The target was the XdhC Rossmann domain-containing protein from Bacteria.

Target sequence: MVLAGAVHVAQPLARMASYAGFTVSVVDPREAFNTEARFPGMDRLLSWPDAAMENLGLDHRTAVVILTHDPKLDDPALVAALSSPAFYIGALGSRMNQAKRLERMIEAGFDEATLARIHGPVGLDIGARTPEEIAAAIMAEVIRELRRDPS

Starting minibinder: MTIAERFERAKDSPERLAELAERLAERVRRGELSEDERDEIVGHLEGLVSRNDPRLVAAAVSLAAVLMEKGLQAYAIVYWQARDVARILEAQ

Structure prediction before any mutation:
Amino acid sequence: MVLAGAVHVAQPLARMASYAGFTVSVVDPREAFNTEARFPGMDRLLSWPDAAMENLGLDHRTAVVILTHDPKLDDPALVAALSSPAFYIGALGSRMNQAKRLERMIEAGFDEATLARIHGPVGLDIGARTPEEIAAAIMAEVIRELRRDPS
Amino acid sequence: MTIAERFERAKDSPERLAELAERLAERVRRGELSEDERDEIVGHLEGLVSRNDPRLVAAAVSLAAVLMEKGLQAYAIVYWQARDVARILEAQ
């Protein structure tokens, strides 16, 4: 699992995914966010998301979860994920910002079938309120997609 | 004036954005905004948080807290994100 964004919600998500047997990489160039104290024992990459994802080598067994609210970070991560065979691509954002993001991805040359791979707003809608509940909602969506039959 | 127009007019002034966020928080408390309008506000808050200005992030935290009372998961996500950024900026 590749987490693009070393944000507060990523902490319980990284722990849950690691406990469930995922190899977790936390990608964020912002040193104030991407610290050992916040992500103890995790593989932390202080590079830009697109460069980190190319170096990790995204395959069909990879889940990508995009957790920043900044298009300067999110868009490169999303372009890399959509260009890969990753089984899950999730992105934070309101319906309004998801719509704007899809317009930018169309302008970047992705077709609607490819864009349909994006889970946004990310996570199952279970009424989650705490960071742990939000992480559980995301984890459940990732597992549901992992267990989905190929169509 | 639409919500989008209000944010656009204030986008280059952290003080005006903070004032706008306070006024919008009052309208949310009074139940004066639709679900679509609340979702649009969340979209703009996501943008404010990414600018790394302590005044903008503080305003975003206050407005997101009021929005989170409406029970939508997307509002809780922006609230925790804004709080996280606020704490990081305060420690610097």
């Amino acid at each position: 699992m590749v987490l693009a964004g070393a944000v507060h919600v990523a902490q319980p998500l990284a722990r849950m995914a690691s406990y469930a047997g995922f190899t977790v990489s936390v990608v964020d160039p912002r040193e104030a966010f991407n610290t050992e104290a916040r992500f103890p024992g995790m593989d932390r990459l202080l590079s830009w998301p697109d460069a980190a994802m190319e170096n990790l080598g995204l395959d069909h067994r990879t889940a990508v979860v995009i957790l920043t609210h900044d298009p300067k970070l999110d868009d490169p991560a999303l372009v890399a994920a959509l260009s890969s065979p990753a089984f899950y691509i999730g992105a934070l954002g309101s319906r309004m910002n998801q719509a704007k993001r899809l317009e930018r991805m169309i302008e970047a040359g992705f077709d609607e079938a490819t864009l349909a791979r994006i889970h946004g707003p990310v996570g199952l809608d279970i009424g989650a309120r705490t960071p742990e509940e939000i992480a559980a909602a995301i984890m459940a969506e990732v597992i549901r997609e992992l267990r989905r039959d190929p169509s | 004036m639409t919500i989008a127009e209000r944010f656009e007019r204030a986008k280059d002034s952290p003080e005006r954005l903070a004032e706008l966020a306070e006024r919008l928080a009052e309208r949310v408390r009074r139940g004066e905004l639709s679900e679509d309008e609340r979702d649009e506000i969340v979209g703009h808050l996501e943008g404010l948080v990414s600018r790394n200005d302590p005044r903008l992030v503080a305003a975003a935290v206050s407005l997101a807290a009021v929005l989170m009372e409406k029970g939508l998961q997307a509002y809780a996500i922006v609230y925790w994100q804004a709080r996280d950024v606020a704490r990081i900026l305060e420690a610097q």

All structures and effects described here were computed, and none was measured in an experiment.

E46D, in helix 3 of the binder, lowered predicted affinity. E46 had packed against the target's H69, G93 and S94, and hydrogen-bonded to N97 and to both the side chain and backbone of S94. Aspartate kept the charge but engaged only H69, through packing and a hydrogen bond, probably because it was one methylene too short to reach the others. The binder's G43, S50 and Q81 also lost their contacts with target N97, D70 and H69, respectively. The starting design remained the parent sequence.

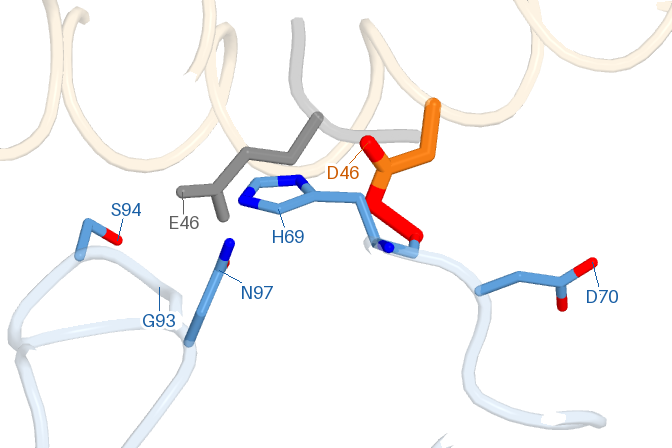
E46D, with the old side chain in gray, the new one in orange and target residues H69, D70, G93, S94 and N97 in blue. The close-ups each come from a single predicted structure, whose polar contacts are dashed; the text follows the consensus of the predictions, so the two can differ.

With Q73V, in helix 5, the modelled interface deteriorated sharply, and the mutant could not be placed reliably on the target. Q73 had hydrogen-bonded to the backbone of target L124, I126, G127 and A128, and packed against A128. A glutamine amide can both donate and accept hydrogen bonds, which suits a loop with exposed backbone groups. Valine is short and nonpolar, so it presumably left that loop without a partner.

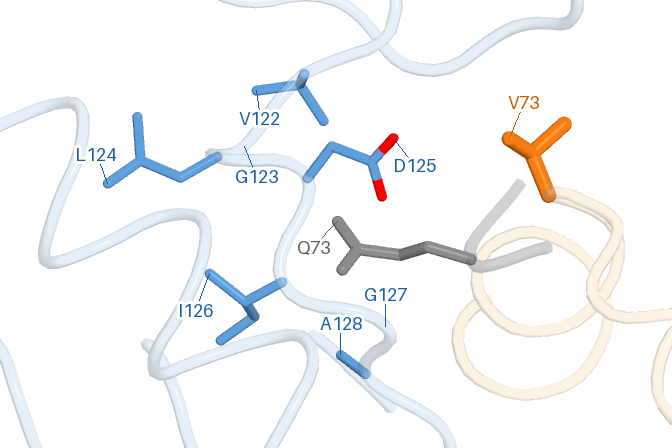
Q73V laid onto the parent's pose, beside target residues V122 to A128.

N52D, in a binder loop, was predicted to boost binding. Neither asparagine nor aspartate made lasting contact with the target there. Elsewhere, binder D36 lost its salt bridge to target R95, and binder D39 its hydrogen bond to the backbone of target M96. The contacts did not explain the gain, though they suggested that these two interactions were dispensable. The mutant became the parent sequence.

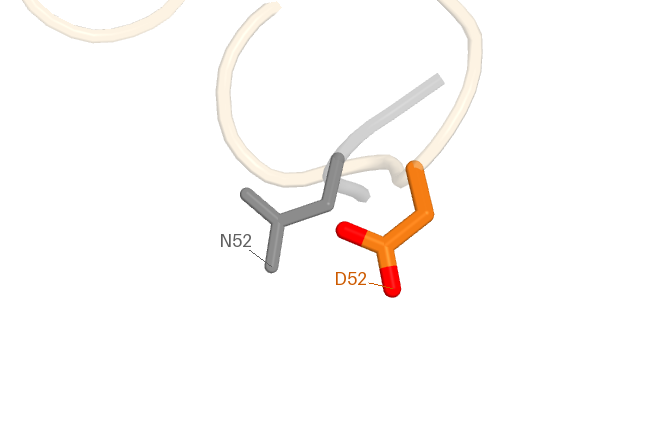
N52D, with no target residue near enough to be drawn.

Predicted affinity was much lower for I88Y, in helix 5. Tyrosine lay against the target's A32 and F33 just as isoleucine had, but binder E46 no longer packed against target S94. This small change hardly accounted for so large a drop. One possibility is that the hydrophobic patch fits the shape of isoleucine closely, and that the ring shifted how the binder sat. The swap was dropped.

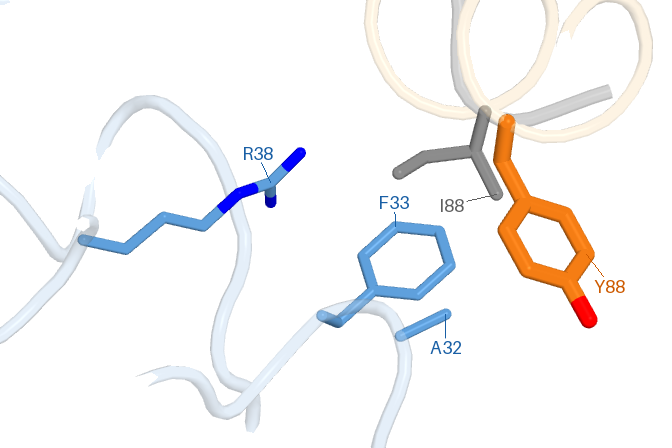
I88Y beside target A32, F33 and R38.

D84Q, also in helix 5, was predicted to diminish binding greatly, and no trustworthy binding mode emerged. D84 had formed a salt bridge with target R38, hydrogen-bonded to the backbone of H8, and packed against V7 and H8. Its short, charged side chain could serve the arginine and the backbone at once. Neutral glutamine cannot form the salt bridge, and its extra length probably suited the backbone hydrogen bond poorly as well.

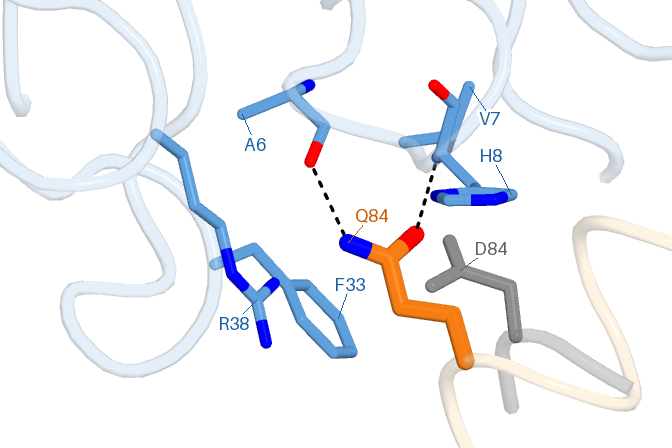
D84Q among target A6, V7, H8, F33 and R38.

The double mutant E46S/Q81W had far lower predicted affinity and no dependable placement on the target. In the parent sequence, E46 held the target's G93, S94 and N97, while Q81, in helix 5, rested against target L92. Serine was probably too short to replace the glutamate's hydrogen bonds, and tryptophan may have crowded the space beside L92. Either swap could have been responsible.

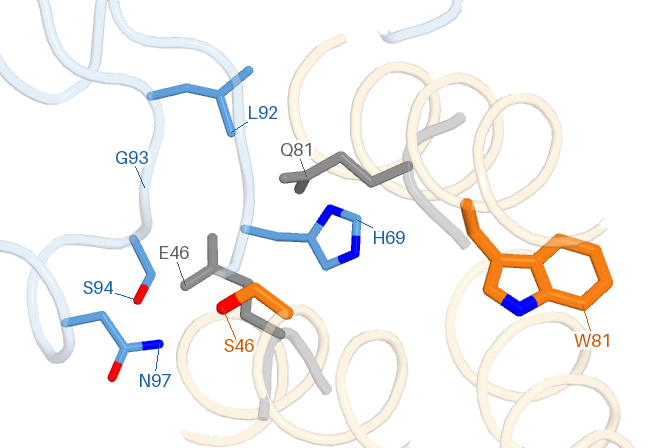
E46S/Q81W laid onto the parent's pose, near target H69, L92, G93, S94 and N97.

The modelled interface deteriorated with H44K/Q81T. H44, in helix 3, had packed against target M96, whereas lysine gave up that contact and brought a positive charge close to target K100. T81 exchanged the contact with target L92 for packing and a hydrogen bond with H69, and binder D39 regained its bond to the target's M96 backbone. Charge repulsion and lost packing may have outweighed the new hydrogen bonds, but the two swaps could not be judged separately.

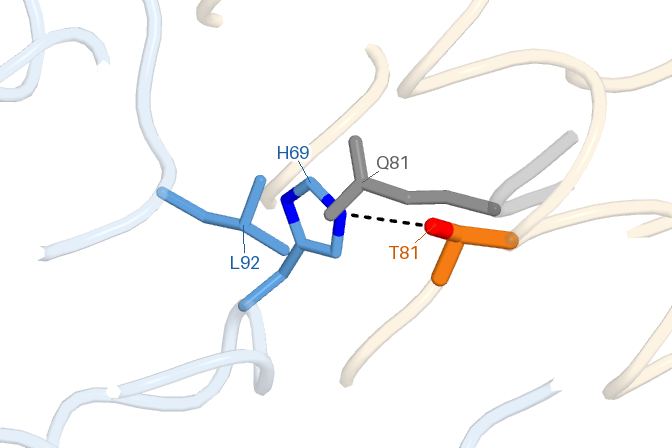
Q81T beside target H69 and L92.

G43S/Q81E was likewise predicted to diminish binding. In helix 3, S43 kept the backbone hydrogen bond that glycine had made to target N97 and added packing against M96. That methionine also gained a contact with binder E40 but lost the one with binder H44. E81, like threonine before it, left target L92 to pack against and hydrogen-bond with H69. The loss of the H44 and L92 contacts may have mattered, though it was unclear which swap cost more.

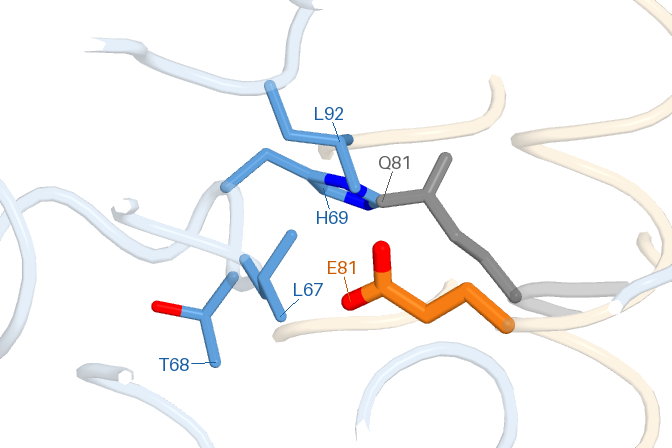
Q81E near target L67, T68, H69 and L92.

For E46L/Q81D, predicted affinity fell steeply. Leucine only packed against target H69, giving up the glutamate's contacts with G93, S94 and N97. D81 left target L92, packed against V7 and hydrogen-bonded to H69, while binder E40 again replaced H44 against target M96. A nonpolar side chain cannot supply the hydrogen bonds of E46, which made leucine a plausible cause, although the aspartate may have contributed.

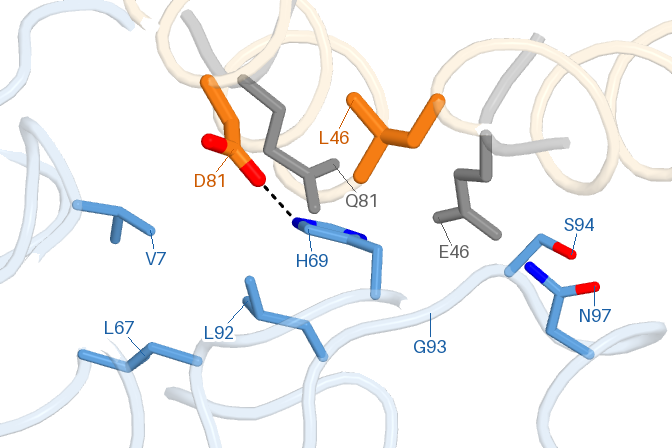
E46L/Q81D among target V7, H69, L92, G93, S94 and N97.

G71Y, in the loop before helix 5, made the modelled interface deteriorate severely, leaving the binder's position uncertain. G71 had only grazed target R129, so lost contacts did not explain the result. Glycine permits backbone angles that are unfavorable for other residues, and tyrosine may have distorted the loop leading to Q73 or simply lacked room.

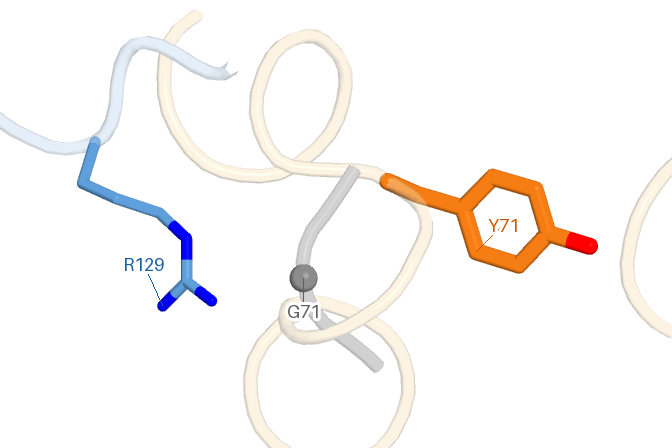
G71Y laid onto the parent's pose, next to target R129.

E40D/Q81N was predicted to weaken binding markedly, and it too gave no reliable complex. E40, in helix 3, had made only a glancing contact with target M96, and Q81 had packed against L92. Both swaps kept the functional group while removing a methylene. Asparagine may have fallen short of L92, and both new residues favor helices less than the ones they replaced, but neither was tested alone.

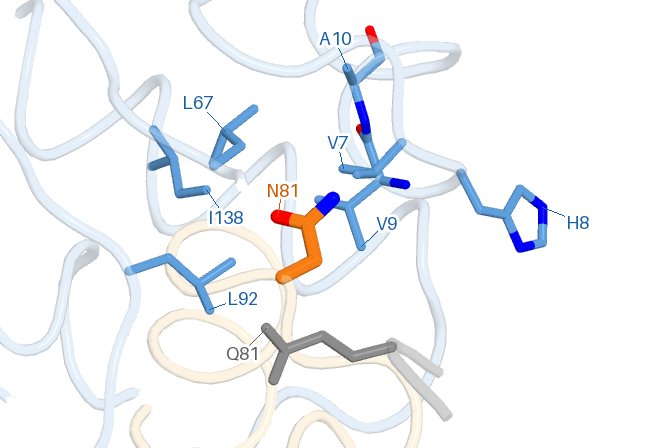
Q81N laid onto the parent's pose, near target V7, H8, L67, L92 and I138.

E46Q gave much lower predicted affinity. Despite having the length of glutamate, glutamine merely packed against target H69 and made none of the contacts with G93, S94 and N97. Binder G43 and H44 also let go of target N97 and M96. Binder D36 regained its salt bridge to target R95, and D39 bonded to the backbone of R95 and M96, but these did not compensate. Together with E46D, this suggested that the site needs both the carboxylate and the reach of glutamate.

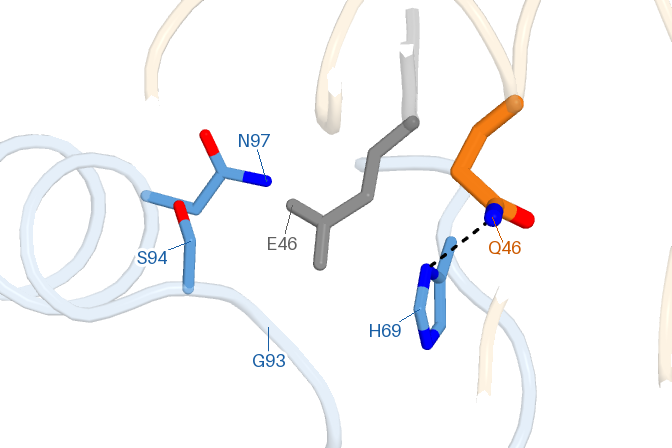
E46Q beside target H69, G93, S94 and N97.

With Q81M/I88L, the modelled interface deteriorated greatly, and no convincing placement was found. Q81 had packed against target L92, and I88 against A32 and F33. Both replacements could in principle pack on such hydrophobic residues, so the cause was not obvious. Methionine lacks the polar tip of glutamine and leucine branches differently from isoleucine, and either difference may have mattered. The parent sequence still carried only N52D.

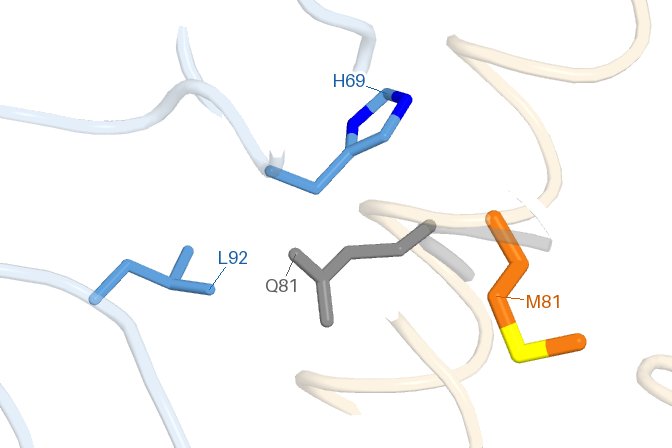
Q81M laid onto the parent's pose, near target H69 and L92.

The modelled interface improved with M68R/A76S. M68, in helix 4, had only brushed target R129, whereas arginine hydrogen-bonded to its backbone, even though this brought two positive charges close together. In helix 5, S76 packed against R129 as alanine had. The new hydrogen bond was a plausible source of the gain, but neither swap was isolated. Both joined N52D in the parent sequence.

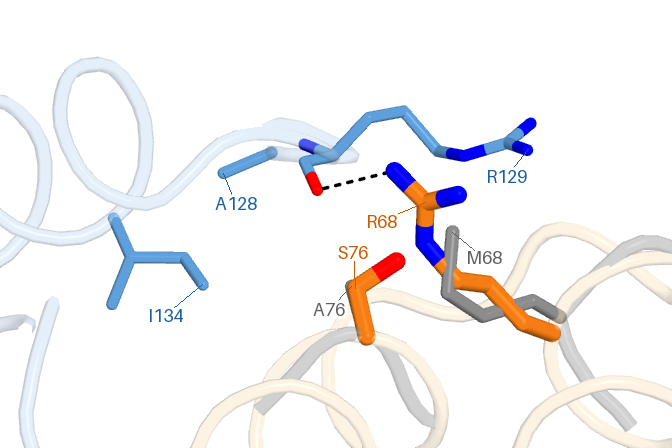
M68R/A76S near target A128, R129 and I134.

L72K, in the loop before helix 5, raised predicted affinity. Leucine had made no persistent contact with the target, and lysine only placed its charge near target R95, which would ordinarily be repulsive. The contacts therefore did not explain the improvement, although a polar side chain may suit this loop better than a hydrophobic one. The swap was kept.

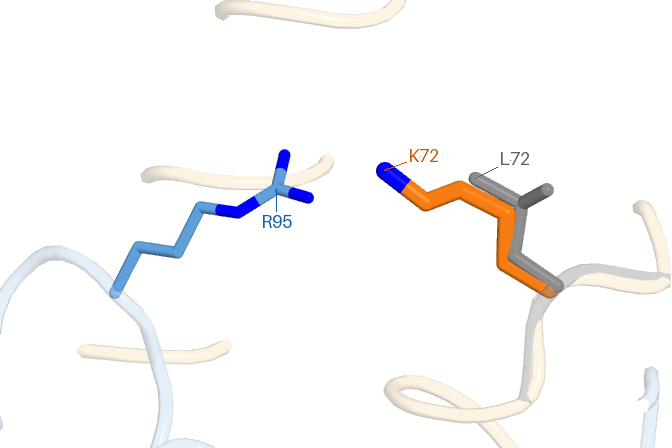
L72K near target R95.

The best design was N52D/M68R/L72K/A76S, with a confidently modelled interface and much higher predicted affinity than the starting design.

Final sequence: MTIAERFERAKDSPERLAELAERLAERVRRGELSEDERDEIVGHLEGLVSRDDPRLVAAAVSLAAVLREKGKQAYSIVYWQARDVARILEAQ

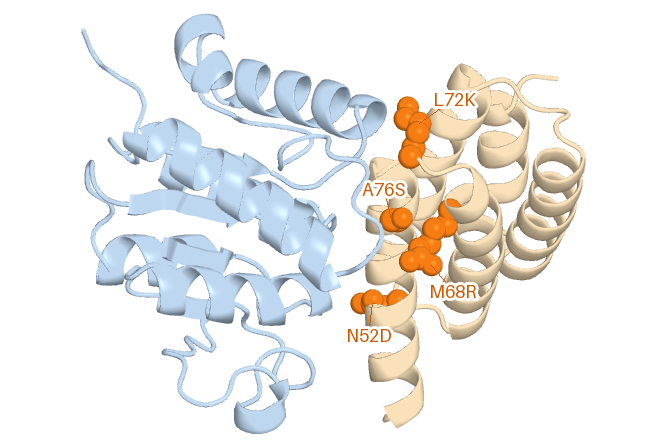
The final complex, with the target in pale blue, the binder in pale orange and the side chains that differ from the start as orange spheres.

Overall, the predictions favored keeping three polar anchors on the binder: glutamate at 46 for target S94 and N97, glutamine at 73 for the backbone of the target's L124 to A128 loop, and aspartate at 84 for target R38 and the H8 backbone. Every replacement tried at these positions lowered predicted affinity, even the conservative ones. Glycine was preferred to tyrosine at 71, and isoleucine was the favored residue at 88, against target A32 and F33. Glutamine at 81, which ended up packing on target L92 and hydrogen-bonding to H69, also looked worth keeping, although it was only ever replaced alongside another swap.

Other binder residues supported the modelled interface without being varied. V42 packed against target S94, I77 against L92 and I134, V85 against F33, and W80 against H8, T130 and P131 while hydrogen-bonding to the R129 backbone. The predicted gains came from around this core, with aspartate at 52, lysine at 72, and arginine at 68 paired with serine at 76. The predictions argued against shortening or neutralizing the anchors, introducing aromatic bulk at 71 or 88, and trading the contacts of E46 for ones with target H69.